A tyrosine exposed on a helix marks this site on a universal stress protein from Megasphaera. Nonpolar side chains lie beside it, bordered by a loop and the edge of a β-strand. All structures and binding effects described here were predicted by a model, and none should be taken as an experimental result.

Target sequence: MNEELQHILVPVDGSEPSRRALEKAVYLAQKCGSSLTLLTVVDMNKEINSFEQVSTGGYIPGELKEKGYKLLLKLMPLIPDTIHAEAVVQIGDPAQNIVTYSEEHPVDLIIIGNRGLSGLKKILLGSVSNYVLLRSHVPILIMK

Starting minibinder, 82 residues: NNSDVIIERRRNKDGEIVLVPIFGDNDPFYYKLIAKEIRNPSGKGLEEEAKRVEKKLKKEGVEEDKIKKVVEKAKEIVKENQ

This is the structural model for those sequences.
């Protein structure tokens, strides 16, 4: 196993850029013998504001988790059986949670799409990927 | 970190790769997922389905203590929906 590239983190949100990031991560993991972690962060601010009254305070965690879980069930089979892979669903702020995850777990590289589901085509780098690039101490590969 | 859902790939006894969710304590999401796997095909079916699901989870490598807890909670959910 390549000592420098043992653990690759792949944030995913169902967008095409995140799918391309996953494909690149699989390629690198095959070459380097790396493990993969797929991380999806269900955006609490977007879900709460559009979902119900703010005063209900976090009583929908099961539905938020199910949304992320269903996405990961669709993506995990795309990873060849020869790669050690796991997937994680979190609820929170995607940009902040990705950086925090990389600080609290073994991560040697983050491979992330240049935009998420809501990114505008005119913008080369979405807010999540930009924040991760600026705040993370882990090397970043951004996929267009 | 009780809010995290972790999905692992594991090789079962038959050599097949399966996706195994790792449950946090008191997380209703896990119990709801397992409740969906319990189908009550009339009469005595709930306990039989519960045992089938327990065997499936054990084959997939889920810990015995977690299996029993999750399946009992799932049975409660199934009963409440009847």
């Amino acid at each position: 196993m390549n000592e420098e590239l043992q653990h690759i983190l792949v944030p995913v949100d169902g967008s095409e850029p995140s799918r391309r990031a996953l494909e690149k991560a699989v390629y690198l993991a095959q070459k380097c013998g790396s493990s993969l972690t797929l991380l999806t962060v269900v955006d609490m601010n977007k879900e709460i504001n559009s979902f119900e009254q703010v005063s209900t305070g976090g009583y929908i965690p099961g539905e938020l988790k199910e949304k992320g879980y269903k996405l990961l069930l669709k993506l995990m089979p795309l990873i060849p059986d020869t790669i050690h892979a796991e997937a994680v669903v979190q609820i929170g702020d995607p940009a902040q949670n990705i950086v925090t995850y990389s600080e609290e777990h073994p991560v040697d590289l983050i491979i992330i799409g240049n935009r998420g589901l809501s990114g505008l085509k005119k913008i080369l780098l979405g807010s999540v990927s930009n924040y991760v690039l600026l705040r993370s101490h882990v090397p970043i590969l951004i996929m267009k | 970190n009780n809010s995290d859902v972790i999905i692992e790939r594991r090789r079962n006894k038959d050599g097949e790769i399966v996706l195994v969710p790792i449950f946090g304590d008191n997380d209703p999401f896990y119990y709801k997922l397992i409740a969906k796997e319990i189908r009550n095909p009339s009469g005595k079916g709930l306990e039989e389905e519960a045992k089938r699901v327990e065997k499936k989870l054990k084959k997939e490598g889920v810990e015995e203590d977690k299996i029993k807890k999750v399946v009992e909670k799932a049975k409660e959910i199934v009963k409440e929906n009847q």

The binder's first strand paired with the target's edge strand, with binder Val5 and Ile7 forming backbone hydrogen bonds to target Val89 and Ala87. Binder Ile7, Pro21, Phe29 and Leu33 gathered around the target's tyrosine, Tyr69, while binder Arg9 reached into the neighboring loop. Each variant was compared with the parent sequence, meaning the best design up to that point.

Variant 1 changed Asp4 to Asn and Val5 to Met, and predicted binding was reduced. In the parent sequence, Asp4 lay against target Val88 and hydrogen-bonded to Gln90, while Val5 touched target Lys65 and Val89. The variant could not be placed reliably on the target. Either the lost charge or the replacement of a compact, strand-favoring valine might have been responsible, and neither mutation was kept.

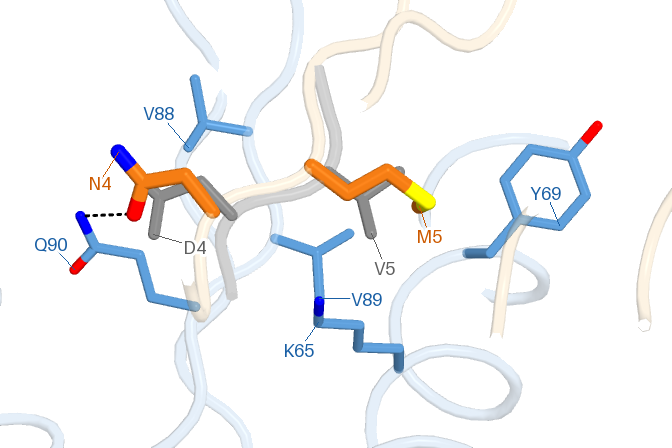
Asp4 to Asn and Val5 to Met, with old side chains in gray, new ones in orange, and target Lys65, Val88, Val89 and Gln90 in blue. Here and below, any dashes link polar atoms that lie close in one sampled model; only those that persist from model to model count as bonds in the text.

Variant 2, Arg9 to His, ranked worse and was discarded. Arginine had hydrogen-bonded to the backbone of target Ile79, Pro80 and Ile83 and formed a salt bridge with Asp81. The model gave no dependable arrangement for the new complex. Histidine is shorter and usually neutral, so it probably could not supply the same reach and array of hydrogen bond donors.

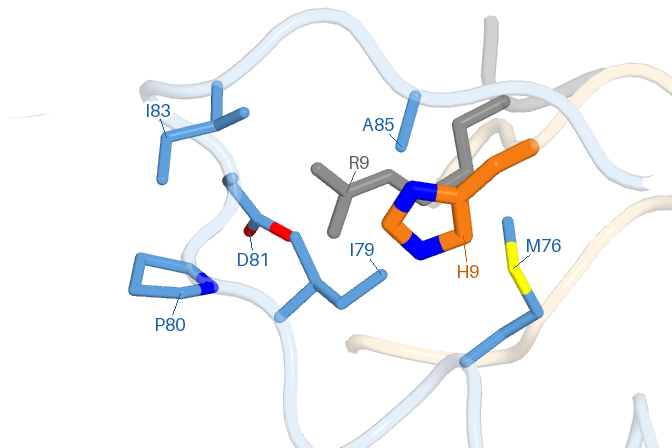
Arg9 to His beside target Met76, Ile79, Pro80, Asp81 and Ile83.

Variant 3 combined Glu8 to Lys with Leu19 to Tyr, and the pair was computed to be favorable. Glu8 had placed a negative charge near target Glu86, a likely repulsion that lysine removed while only grazing that residue. On the binder's second strand, tyrosine retained leucine's contacts with target Leu73 and Met76 and extended to Pro77. Nearby, binder Arg9 lost its contact with target Met76 and its salt bridge to Asp81. Either mutation could have supplied the gain, and both entered the parent sequence.

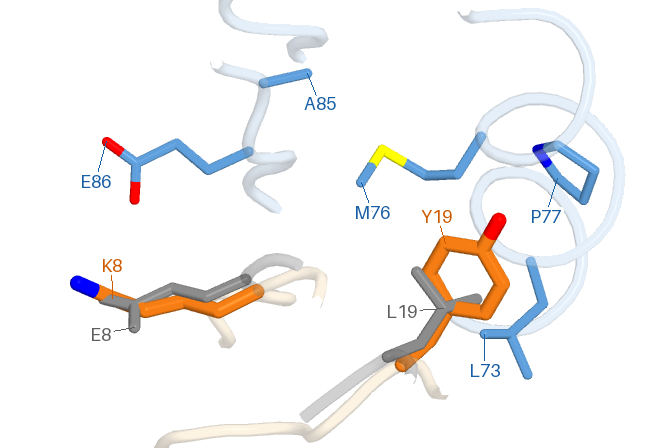
Glu8 to Lys and Leu19 to Tyr, with target Leu73, Met76, Pro77 and Glu86.

With Phe29 to Met, variant 4 was less likely to bind, by the model. Phe29 projected from the binder's first helix onto target Lys65, Glu66 and Tyr69. Its replacement left the binding geometry uncertain, suggesting that a flexible chain was a poor substitute for a broad, rigid ring against this helix. Phenylalanine was retained.

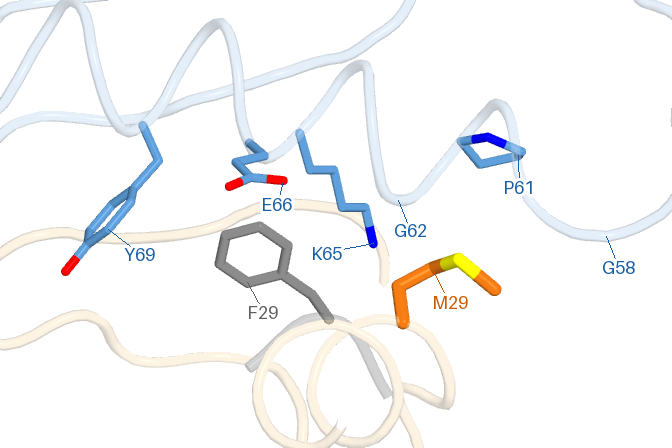
Phe29 to Met facing target Gly62, Lys65, Glu66 and Tyr69.

Variant 5 changed Glu60 to Asn, and predicted binding was improved. Position 60 lay in the binder's second helix, where neither side chain made lasting contact with the target. Elsewhere, binder Ile7 lost touch with target Leu73, and binder Leu33 with target Glu66. These contacts did not explain the gain, but Asn60 was carried forward.

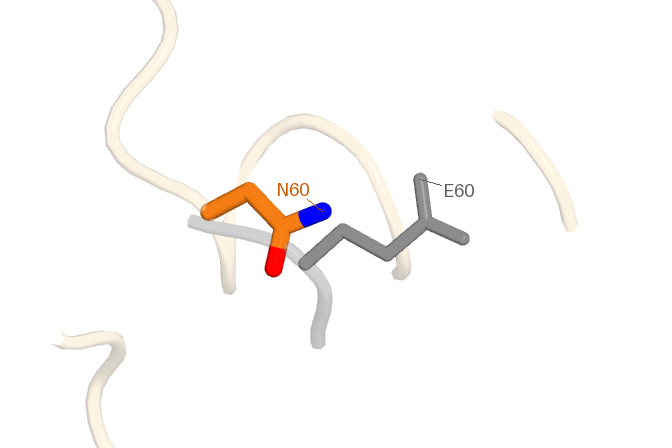
Glu60 to Asn, with the old binder superimposed on the new pose and no target residue near enough to draw.

Variant 6, Tyr19 to Val, was expected to be a weaker binder. Tyrosine had spanned target Leu73, Met76 and Pro77, whereas valine reached only Leu73. A salt bridge between binder Arg11 and target Asp81 also disappeared. Although valine suits a strand, it was probably too short to cover this nonpolar patch, and Tyr19 stayed.

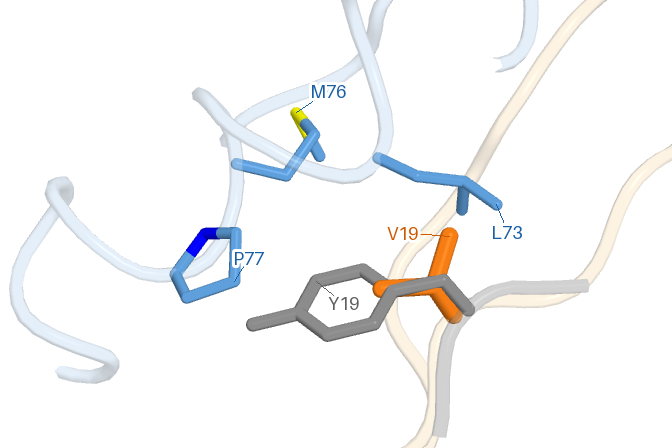
Tyr19 to Val opposite target Leu73, Met76 and Pro77.

Gly24 to Asp, in variant 7, ranked better and became part of the parent sequence. This binder loop position had no persistent contact with the target before or after. Aspartate allows fewer backbone conformations than glycine and might have steadied the loop, although the interface itself offered no explanation.

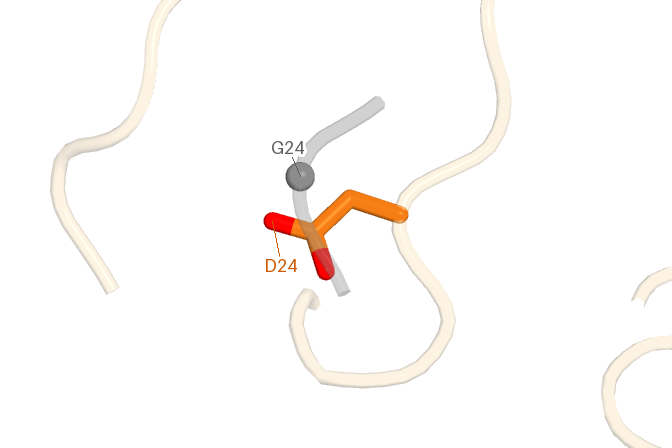
Gly24 to Asp, with no target residue close enough to be shown.

Variant 8 carried Ile7 to Phe and Phe29 to Gln, and predicted binding was greatly reduced. Ile7 had nestled among target Tyr69, Leu72, Met76 and Ala87, and Phe29 had also leaned on Tyr69. No trustworthy placement emerged for the variant. A ring at position 7 might have crowded the groove, while glutamine at position 29 removed an aromatic surface. The effects could not be separated, and both mutations were dropped.

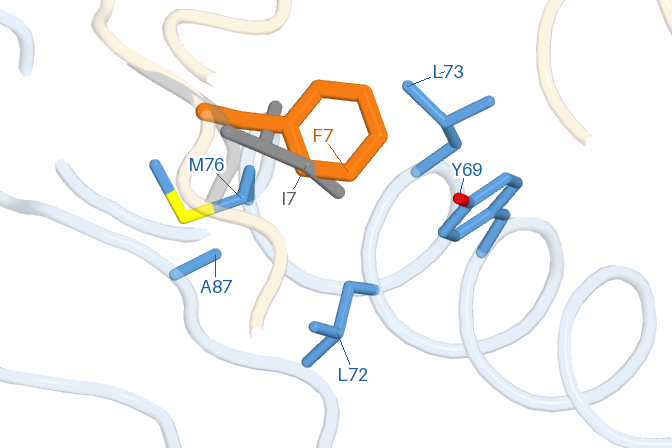
Ile7 to Phe among target Tyr69, Leu72, Leu73, Met76 and Ala87.

Variant 9 introduced Phe29 to Met into a parent sequence that now contained Asn60 and Asp24, and it was computed to be strongly unfavorable. With the ring removed from target Lys65, Glu66 and Tyr69, the model again could not settle on a complex. A loss in both backgrounds suggested that nonpolar character alone was insufficient here, and Phe29 remained.

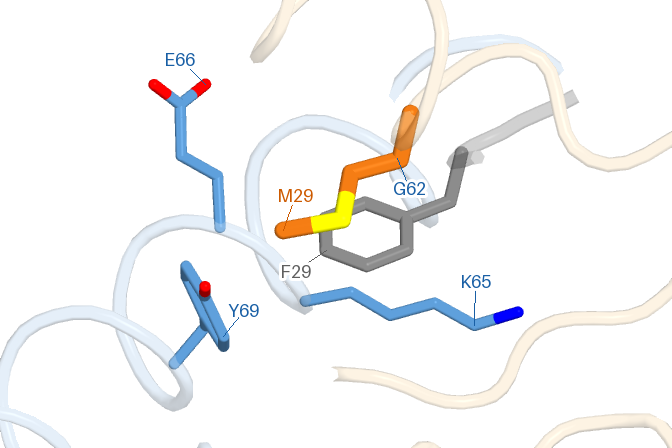
Phe29 to Met alongside target Gly62, Lys65, Glu66 and Tyr69.

Variant 10, Lys79 to Arg, was more likely to bind, by the model. The mutation preserved a positive charge in the binder's third helix, and neither residue steadily touched the target. Any benefit was presumably indirect, since the contacts were unchanged. Arg79 joined the parent sequence.

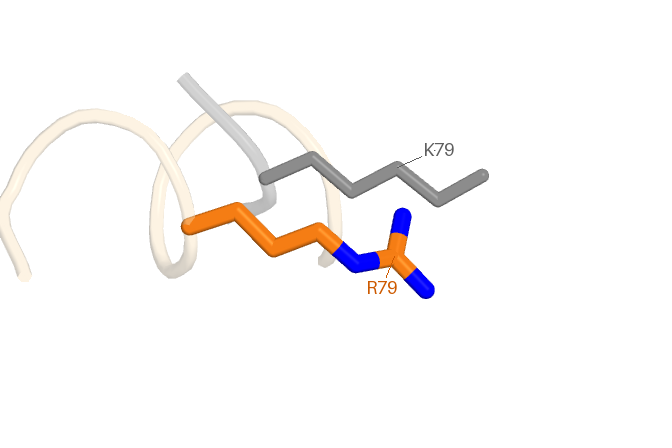
Lys79 to Arg, with no target residue within drawing distance.

Variant 11 changed Val5 to Ala and ranked far worse. Alanine preserved the backbone hydrogen bond and some packing with target Val89 but no longer reached Lys65. Binder Asn1 also lost its hydrogen bond to that lysine, and binder Ile7 its contact with target Met76. Strand pairing apparently needed the support of valine's branched side chain, which was retained.

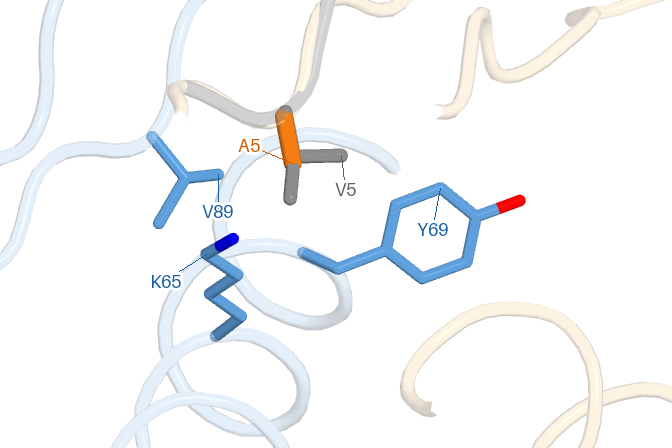
Val5 to Ala near target Lys65, Tyr69 and Val89.

For variant 12, Arg9 to Leu, predicted binding was sharply reduced. The hydrogen bonds to the target loop vanished and the binder shifted. Leu9 now lay against target Tyr69, Leu72 and Leu73 and paired with the backbone of Ala87, much as Ile7 had before. Together with the histidine result, this suggested that arginine's hold on the loop helped keep the strands in register. The parent sequence kept Arg9.

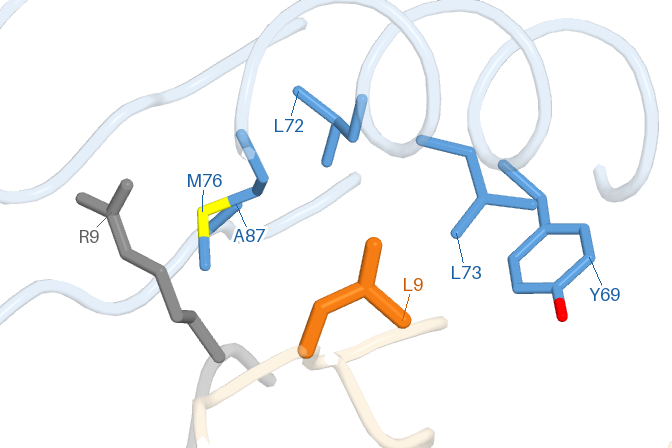
Arg9 to Leu, with the old binder overlaid on the new pose, near target Tyr69, Leu72, Leu73 and Ala87.

Variant 13, Ile6 to Trp, left predicted binding essentially unchanged. Isoleucine, on the first strand, had only brushed target Glu86 and Ala87, whereas tryptophan rested against Glu86, Val88 and Tyr101. The hydrogen bond from binder Asn1 to target Lys65 was lost. There was evidently room for a large ring, but the added contact brought no net advantage, and it was not adopted.

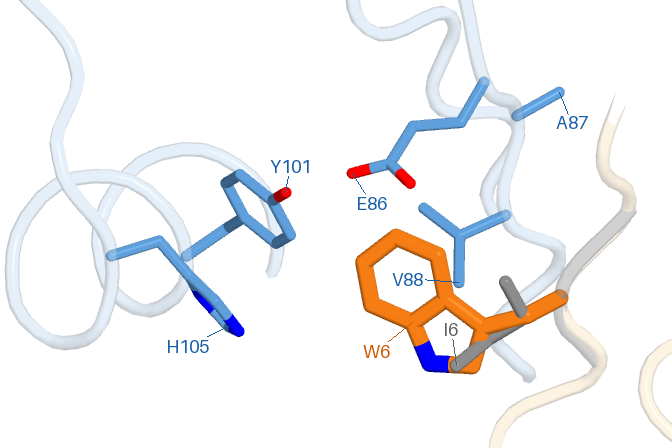
Ile6 to Trp with target Glu86, Ala87, Val88 and Tyr101.

Ser3 to Glu, in variant 14, ranked about the same as the parent sequence. Both residues, in the binder's N-terminal loop, hydrogen-bonded to target Lys65 through their backbone. Such a bond needs no particular side chain, which probably accounted for the tolerance. Serine was left in place.

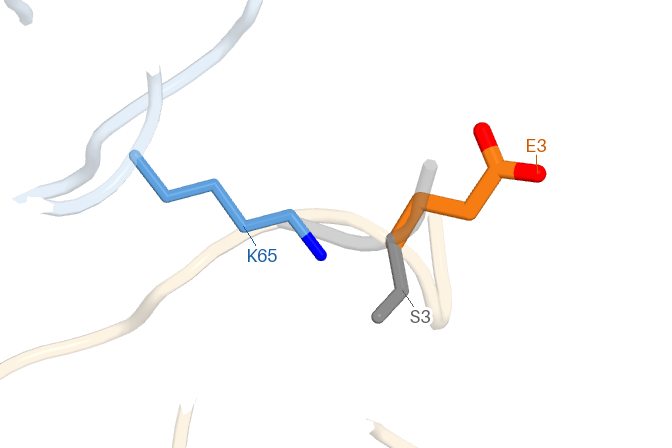
Ser3 to Glu next to target Lys65.

Variant 15 paired Asp4 to Pro with Asp27 to Gly and was expected to be a much weaker binder. Proline lost the hydrogen bond to target Gln90 and only skimmed the edge strand. Glycine, in a binder loop, gave up the salt bridge to target Lys65, although binder Asn26 gained a hydrogen bond to that lysine. Either loss could have mattered, and neither mutation was kept.

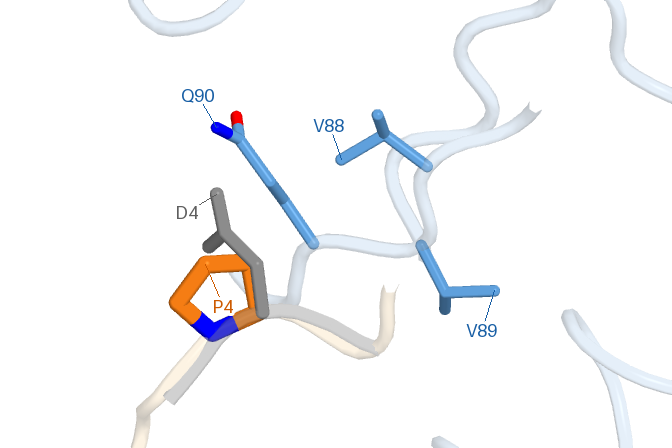
Asp4 to Pro beside target Val88, Val89 and Gln90.

In variant 16, Asp4 to Glu and Arg11 to Pro were together computed to be highly unfavorable. Glutamate preserved the contacts with target Val88 and Gln90, while proline abolished the salt bridge from position 11 to target Asp81, although binder Arg9 gained one. Proline also lacks a backbone NH and might have distorted the first strand. However, binder Asn1 and Ser3 lost their bonds to target Lys65 as well, so neither mutation could be singled out. Both were discarded.

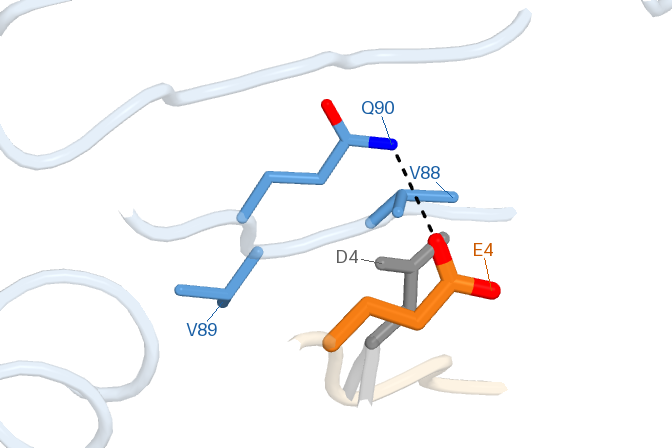
Asp4 to Glu with target Val88, Val89 and Gln90.

Variant 17 changed Leu33 to Val and ranked far worse, so leucine stayed. Both side chains touched target Tyr69 from the binder's first helix, and the small contact changes elsewhere did not explain so large a drop. Valine is shorter and less suited to helices, and might have loosened the fit around the tyrosine.

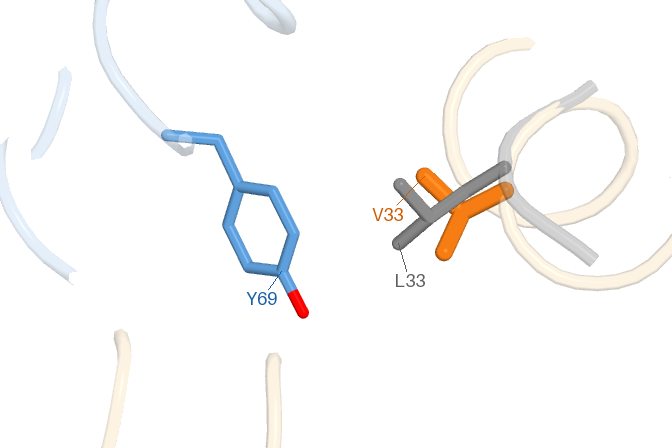
Leu33 to Val facing target Tyr69.

The best design overall was variant 10, which carried Glu8 to Lys, Leu19 to Tyr, Gly24 to Asp, Glu60 to Asn and Lys79 to Arg. It ranked far better than the starting design, and its interface was predicted with confidence.

Final sequence: NNSDVIIKRRRNKDGEIVYVPIFDDNDPFYYKLIAKEIRNPSGKGLEEEAKRVEKKLKKNGVEEDKIKKVVEKAKEIVRENQ

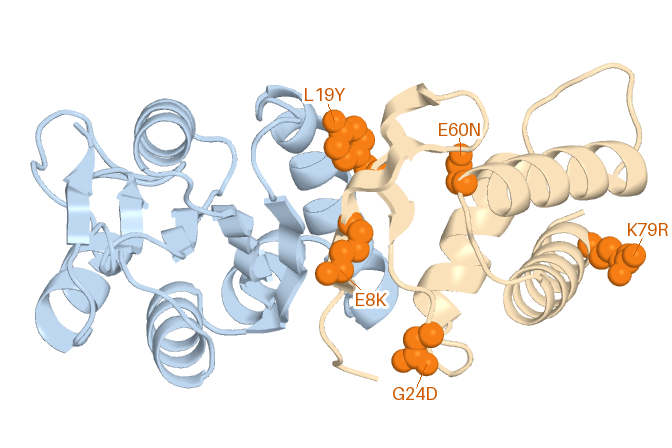
The whole final complex, with the target in pale blue, the binder in pale orange and side chains that differ from the start as orange spheres.

The predictions favored a binder that paired with the target's edge strand and surrounded target Tyr69 with well-fitted nonpolar side chains. On the binder, this meant branched Val5 and Ile7 along the strand, supported by Pro21, an aromatic ring at position 29 and leucine at position 33. Tyrosine at position 19 covered target Met76 and Pro77 and was preferred to valine.

Around this core, the favored design matched the target's polar groups. Binder Arg9 held the backbone of the target loop and Asp4 hydrogen-bonded to target Gln90, while binder Lys8, Arg11, Asp27 and Lys36 formed salt bridges with target Glu86, Asp81, Lys65 and Glu66, respectively. Of these, only Arg9 was tested alone. Binder positions 3 and 6 tolerated the substitutions tried, and positions 24, 60 and 79 gave predicted gains without steady target contact.

The model argued most clearly against replacing Arg9 or Phe29 and against shortening the side chains at binder positions 5, 19 and 33. On the less certain evidence of paired mutations, it also disfavored a bulky ring at position 7, loss of the acid at position 27, and proline at positions 4 and 11.